# Substitutions in a minibinder designed against a Robertmurraya NUDIX protein

The starting design was a 92-residue minibinder modelled against a NUDIX domain-containing protein from Robertmurraya.

Target sequence: MKEILVFGNKGENLQYKTRIGVYSIIFNKKRDQILVIRTTRGGYFLPGGGLEEKENHEECLQREMLEETGFQVFMGEYLGQAQKYHLAMGKYPTLNHAHFYMATLGEKVQEPVEIDEEPIWVHISEVENLLFHEHQVWGVKQAFVKLGI

Starting binder: MKKKFESKKEAIDYLKEIAKKMGLDDEAKEEALEVLVEQPDSFELELVAKALQVIFDKLGHNITFEQALAILKENKEDPEELVEVYKEFQSR

A model of the two together, with the target as the first chain:
């Protein structure tokens, strides 16, 4: 049984609220690029987001992918989970618990909802230096291990 | 658009405002500002980015120097803009 890898710094005497997220690692056909979400303010993130009440992981990923990219998504193999402690807004102790899946794009069925961000392909050699969250980098690395790259 | 800080006081005030709005306690604020305080008359963008890196670390975000510098370059005109970027990034 593998221990869940934990990032960030747990503060003493703080009561943490857990937020569950579901994220996808999507390769292009050549498997030399991964799909990420770039914001206009210079942030890079895996496609995905927070699990809502009464959603399972597949429903969460489908909803987030439609909002962020406008594409349907096919959820594939589970890659694992990791956690990150942080202080939301500097004062709300938060434990992010992220689940990572291999996934593939389906058809584009709408325009993305958000206009201040865009999906882009980034080379696998660059993604570690771009992603804001280190636990999301860990998720990408699990996909590399799975594929032997 | 301003590409650099004009004085050490301006850089320190910028970082103090950010640290306050991001909820750092006084000890953490002082630790982040030591990067500038220990460098006489230095307020280069790269040095401010190193201080910002410490601020993010205190909030639980281990970002690279390159990430801190990029965030600073895009948002240095107004500390409230950088705070809004932080609010967005942490929720992703």
């Amino acid at each position: 049984m593998k221990e869940i890898l934990v990032f960030g710094n747990k503060g003493e005497n703080l009561q943490y609220k857990t937020r569950i997220g579901v994220y996808s690692i999507i390769f292009n056909k050549k498997r030399d690029q991964i799909l990420v979400i770039r914001t206009t303010r210079g942030g890079y993130f895996l496609p995905g987001g927070g699990l809502e009440e009464k959603e399972n992981h597949e429903e969460c990923l489908q909803r987030e992918m439609l909002e962020e990219t406008g594409f349907q998504v096919f959820m594939g193999e589970y890659l694992g989970q990791a956690q990150k402690y942080h202080l939301a807004m500097g004062k709300y102790p938060t434990l992010n618990h992220a689940h990572f899946y291999m996934a593939t794009l389906g058809e584009k069925v709408q325009e993305p909802v958000e206009i201040d961000e865009e999906p882009i392909w980034v080379h696998i050699s660059e993604v570690e230096n771009l992603l804001f969250h280190e636990h999301q980098v860990w998720g990408v690395k699990q996909a590399f291990v799975k594929l032997g790259i | 658009m301003k590409k650099k800080f004009e004085s050490k006081k301006e850089a320190i005030d910028y970082l103090k405002e950010i640290a306050k709005k991001m909820g750092l306690d006084d000890e953490a604020k002082e630790e982040a500002l030591e990067v500038l305080v220990e460098q006489p008359d230095s307020f280069e963008l790269e040095l401010v980015a190193k201080a910002l890196q410490v601020i993010f670390d205190k909030l639980g975000h281990n970002i690279t120097f390159e990430q801190a510098l990029a965030i600073l370059k895009e948002n240095k005109e107004d500390p409230e803009e950088l705070v809004e970027v932080y609010k967005e990034f942490q929720s992703r």

The binder met the target through helices 3 to 5 and adjoining loops. Binder F56, H61, I63 and F89 gathered around target F132, while binder N75, E81 and V85 engaged target R41. The terminal binder residue, R92, formed a salt bridge with target E117. Nothing was measured: all structures and effects on binding are computational predictions.

## Candidate 1: H61Q/N62K

In the loop after helix 3, binder H61 hydrogen-bonded to target K84 and lay against H86 and F132; binder N62 hydrogen-bonded to target E134. Predicted binding improved, and the candidate became the running best.

Q61 kept the bond to K84 and added one to the F132 backbone, whereas K62 simply rested against E134. A flexible amide may bridge these polar groups better than histidine, although neither substitution was tested alone.

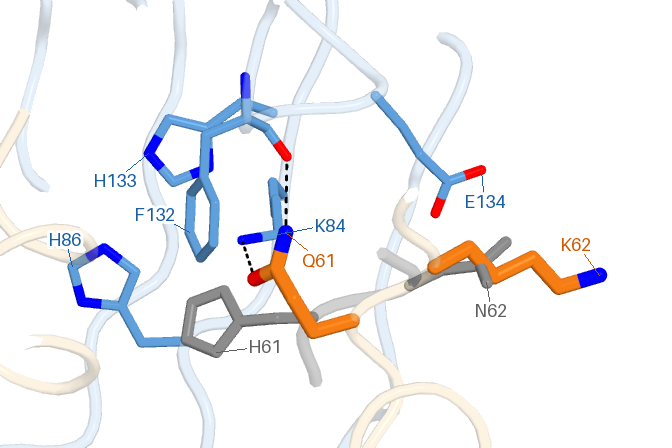
H61Q/N62K near target K84, H86, F132, H133 and E134, with old side chains gray, new ones orange and target residues blue. Throughout, dashed lines are the polar contacts of just the one model drawn; the discussion ignores those that don't recur across predictions.

## Candidate 2: D57H/N75W

Binder D57, in helix 3, only grazed target N9. Binder N75, in helix 4, hydrogen-bonded to both the backbone and side chain of target R41. The pair produced a large predicted loss.

H57 remained peripheral, but W75 lost the bonds to R41, and binder I63 and I71 disengaged from target F132. A bulky indole probably could not replace the small amide.

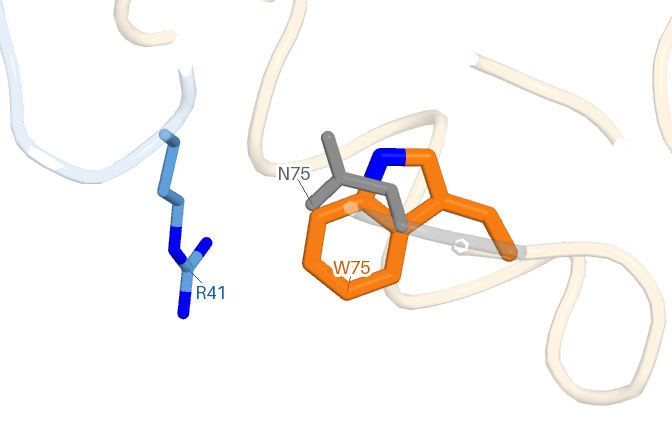
N75W beside target R41.

## Candidate 3: K21S/F89E

Binder K21, in helix 1, had marginal contact with target M89. Binder F89, in helix 5, nestled among target R41, G42, G43, F45 and F132. This candidate ranked far worse.

No reliable binding arrangement emerged. Placing a carboxylate between two target phenylalanines was the likelier cause, since it would remove nonpolar contact and shield a charge from water.

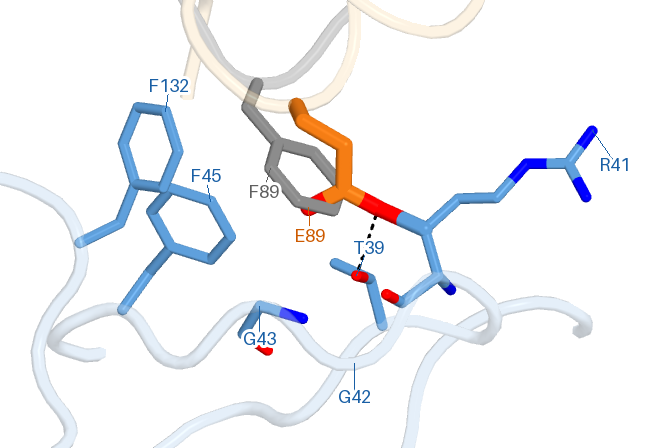
F89E among target T39, R41, G42, G43, F45 and F132.

## Candidate 4: I63Y/Q90N

Binder loop residue I63 leaned on target F132, while binder Q90, in helix 5, hydrogen-bonded to target K84 and H86. Predicted affinity fell sharply.

The binder could not be placed with confidence. Tyrosine may have crowded F132, or the shorter asparagine may have failed to reach K84; the result did not separate these possibilities.

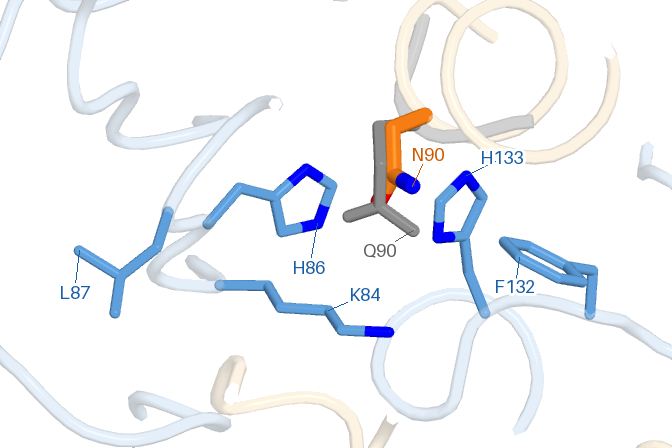
Q90N near target K84, H86, L87, F132 and H133.

## Candidate 5: Q67L/E81W

Binder Q67, in helix 4, hydrogen-bonded to the backbone of target L130 and contacted L131. Binder E81, in helix 5, formed a salt bridge with target R41. Predicted binding was greatly reduced.

L67 shifted to target F132, and W81 lay against R41 without pairing its charge. Binder E88 picked up a salt bridge to R41, but N75 lost its hydrogen bond to that side chain and I71 left F132. The disturbed polar network around R41 may have contributed to the loss.

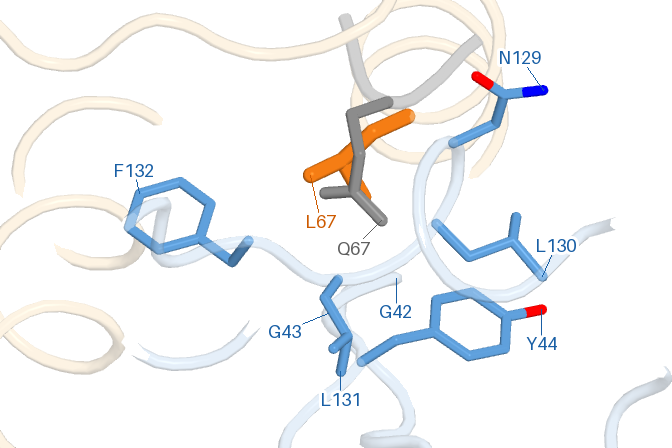
Q67L near target G42, G43, Y44 and N129 to F132.

## Candidate 6: L59M/K87Y

Binder L59, in helix 3, touched target L87, and binder K87, in helix 5, touched target M89. The result was a predicted gain, and both substitutions entered the running best.

Binder Y87 spread across target L87, M89 and K91, while M59 made only faint contact with target N9. An aromatic ring plausibly covered this partly nonpolar patch better than lysine, though its contribution was not isolated.

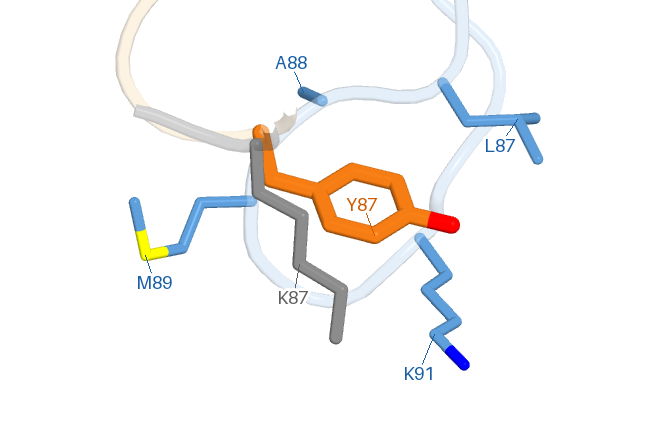
K87Y beside target L87, A88, M89 and K91.

## Candidate 7: G60Y/I71D

Binder loop residue G60 skirted target G8, N9 and K84. Binder I71, in helix 4, sat against target G42 and F132. The candidate ranked far below the running best.

Its position on the target became uncertain. Aspartate would put charge against an aromatic face, and tyrosine might not fit a loop position shaped around glycine. Either could have sufficed.

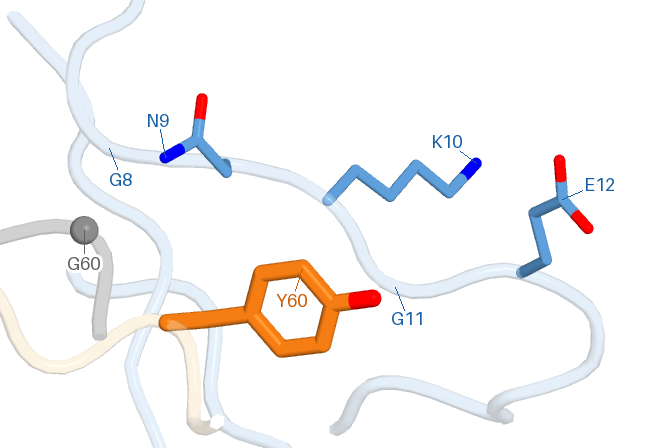
G60Y near target G8, N9, K10, G11 and E12.

## Candidate 8: D57V/Q61I

Binder D57 lay at the fringe near target N9, whereas binder Q61 linked target K84 to the F132 backbone through hydrogen bonds. A large predicted loss followed.

V57 had no persistent target contact, and I61 only brushed K84. Isoleucine cannot form side-chain hydrogen bonds, so the result suggested a need for polarity at binder position 61.

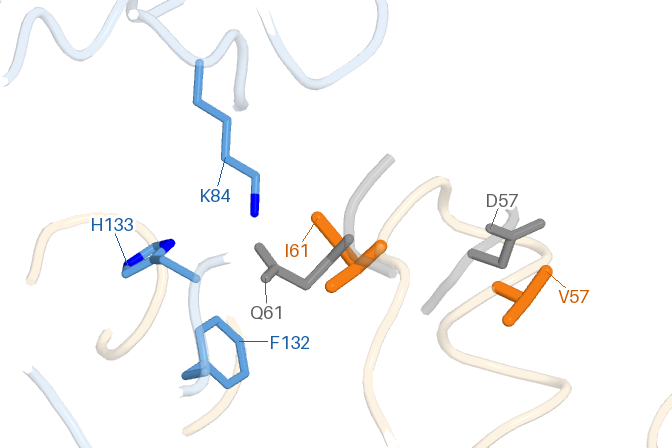
D57V/Q61I with target K84, F132 and H133.

## Candidate 9: N75E/Y87F

Binder N75 held target R41 by its backbone and side chain, and binder Y87 covered target L87, M89 and K91. Predicted affinity dropped steeply.

Despite its complementary charge, E75 made no lasting target contact. F87 retained target M89 and reached G90, but binder I71 lost target F132. Together with candidate 2, this suggested that the length and hydrogen-bonding pattern of asparagine mattered, although the missing tyrosine hydroxyl could also have contributed.

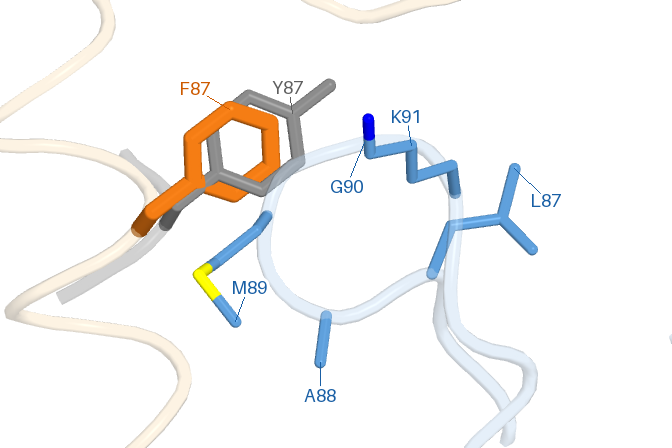
Y87F beside target L87, A88, M89, G90 and K91.

## Candidate 10: D57E/A70G

Binder D57 and the helix 4 residue A70 made only glancing contact with target N9 and G42, respectively. Predicted binding was essentially unchanged, and the running best was retained.

E57 and G70 remained just as marginal, consistent with neither side chain contributing much to the interface.

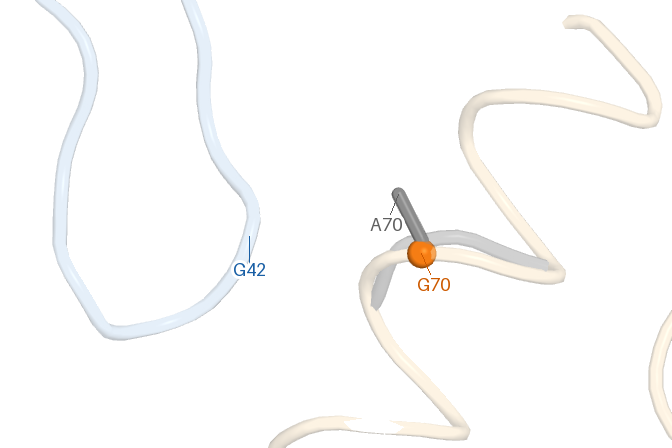
A70G beside target G42.

## Candidate 11: K62N/Q67A

Binder K62 rested against target E134. Binder Q67 contacted target N129 and hydrogen-bonded to the backbones of L130 and L131. This candidate ranked better and became the running best.

N62, the starting residue, regained its hydrogen bond to E134. A67 formed a backbone-to-backbone bond with N129, which binder E66 now also touched. Alanine may have let helix 4 settle closer than glutamine or leucine allowed, but the gain could equally have come from position 62.

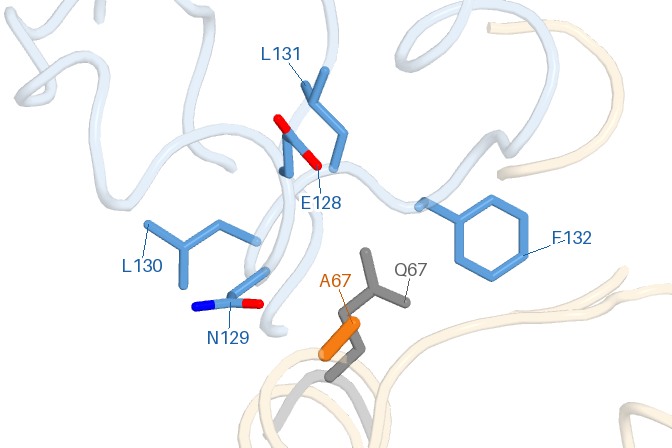
Q67A near target E128, N129, L130, L131 and F132.

## Candidate 12: I71W/R92K

Binder I71 abutted target F132. Binder R92 touched target F45, paired with E117 and bonded through its backbone to Y23 and Q136. Predicted binding was much reduced.

K92 preserved those interactions and W71 still met F132, while binder E74 lost target R41. The contacts did little to explain so large a loss; tryptophan may have been too bulky beside F132.

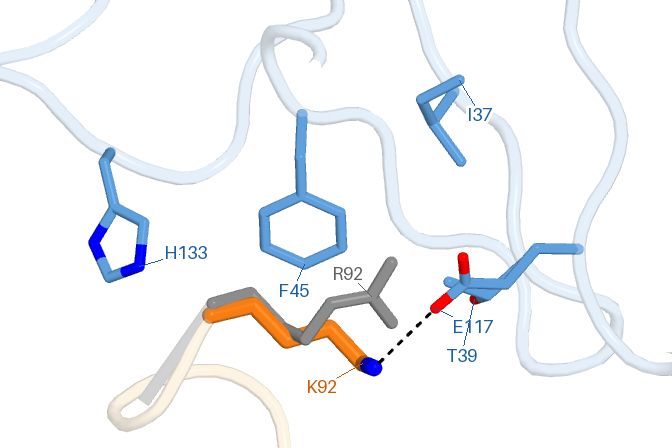
R92K near target I37, T39, F45, E117 and H133.

## Candidate 13: A70M/I71V

In helix 4, binder A70 lay at the edge of target G42 and Y44, and I71 contacted target F132. The ranking hardly moved, so neither substitution was carried forward.

M70 made fuller contact with G42 and Y44, and V71 maintained contact with F132. Given the aspartate and tryptophan candidates, position 71 appeared to suit a compact aliphatic side chain.

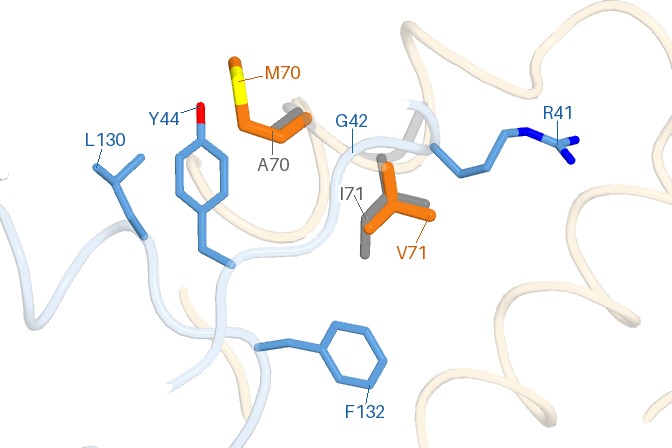
A70M/I71V near target R41, G42, Y44, L130 and F132.

## Candidate 14: D57E/R92S

Binder D57 was loosely associated with target N9, while binder R92 engaged target Y23, F45, E117 and Q136. There was no clear predicted gain or loss, and the running best stood.

E57 had no steady partner. S92 gave up the E117 salt bridge but kept F45 and bonded through its backbone to target H133. The terminal charge therefore seemed dispensable, which pointed toward I71W as the problem in candidate 12.

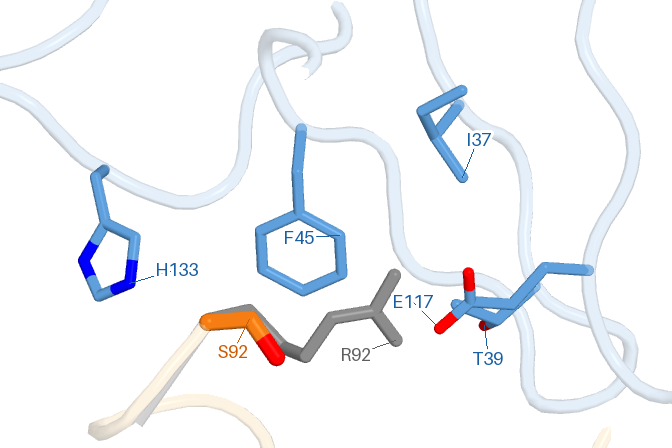
R92S near target I37, T39, F45, E117 and H133.

## Candidate 15: V85A/F89L

In helix 5, binder V85 leaned on target R41, and F89 occupied the pocket bounded by target R41 to G43, F45 and F132. Predicted affinity fell.

A85 still touched R41. L89 retained much of the pocket but lost G42 and a backbone bond to target H133, while binder Q90 lost its bonds to target K84 and N96. Leucine probably filled the site less well than an aromatic ring, though V85A may have shared the cost.

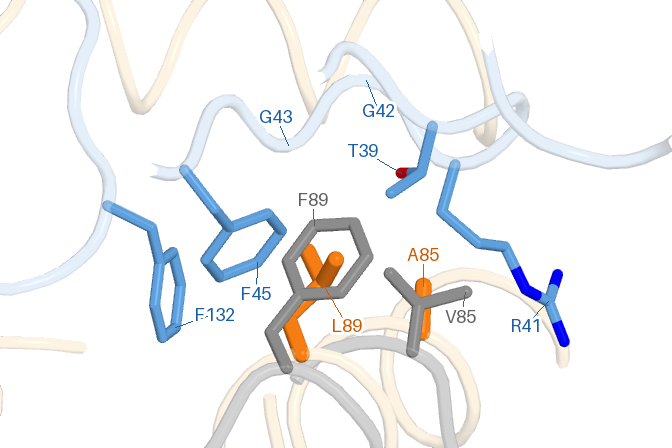
V85A/F89L near target T39, R41, G42, G43, F45 and F132.

## Candidate 16: F56I/E74Q

Binder F56, in helix 3, now only grazed target F132, and binder E74, in helix 4, lay against target R41. The pair ranked far worse.

No dependable complex was predicted, which these modest contacts did not explain. F56 may have supported the binder's fold, or the charge of E74 may have helped attract R41.

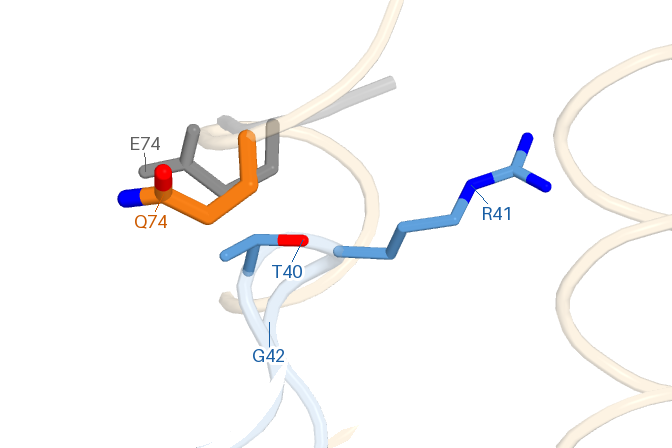
E74Q near target T40, R41 and G42.

## Candidate 17: F89Y/S91Y

Binder F89 filled the pocket beside target F45 and F132, and binder S91, also in helix 5, bonded through its backbone to target R19. Predicted binding stayed about level, and the pair was not adopted.

Y89 kept both phenylalanine contacts and hydrogen-bonded to target T39, while Y91 lay against target R19 and A88. The pocket apparently accepted either aromatic residue, but the added contacts brought no evident net benefit.

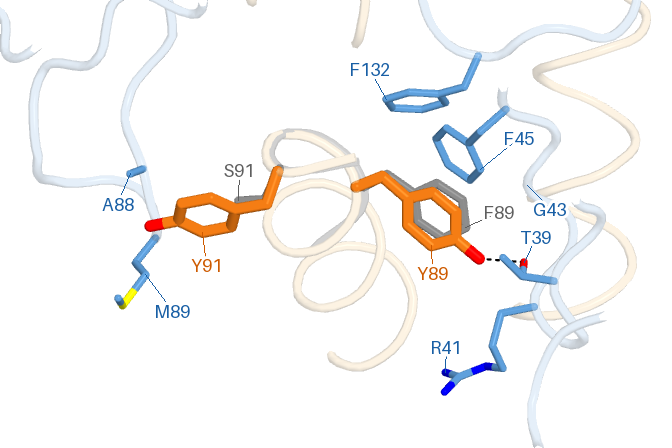
F89Y/S91Y near target T39, R41, G43, F45, A88, M89 and F132.

## The final design and what the target favors

Candidate 11 was the best overall. It carried L59M/H61Q/Q67A/K87Y, with position 62 returned to asparagine. It ranked far better than the starting design, and its interface was predicted with confidence.

Final binder: MKKKFESKKEAIDYLKEIAKKMGLDDEAKEEALEVLVEQPDSFELELVAKALQVIFDKMGQNITFEAALAILKENKEDPEELVEVYYEFQSR

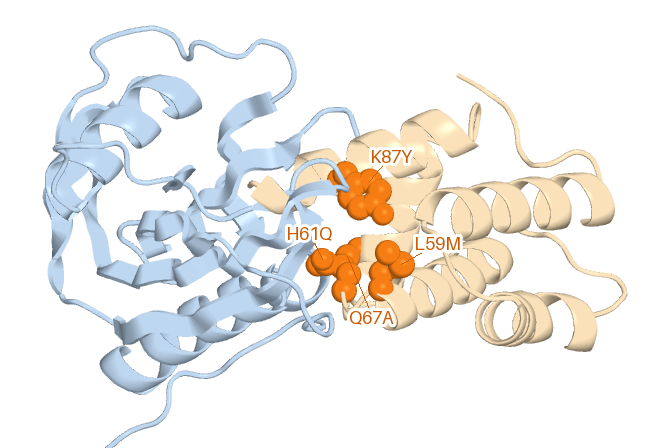
The final complex, with the target pale blue, the binder pale orange and side chains differing from the start as orange spheres.

The predictions favored nonpolar packing around target F132: an aromatic residue at binder position 89, also reaching target F45, and compact aliphatic residues at binder positions 63 and 71. Around this center they favored amides, with binder Q61 and Q90 at target K84, binder N62 at target E134, and binder N75 at target R41, supported by binder E74 and E81. Alanine at binder position 67, beside target N129, and tyrosine at 87, over target M89, accompanied predicted gains. Binder positions 57, 70, 91 and 92 tolerated some variation.

Because substitutions came in pairs, these assignments remain inferences. The predictions argued against acidic residues at binder positions 71 and 89, bulky rings at 60, 63 and 71, replacing F56, and disrupting the polar contacts to target R41 and K84.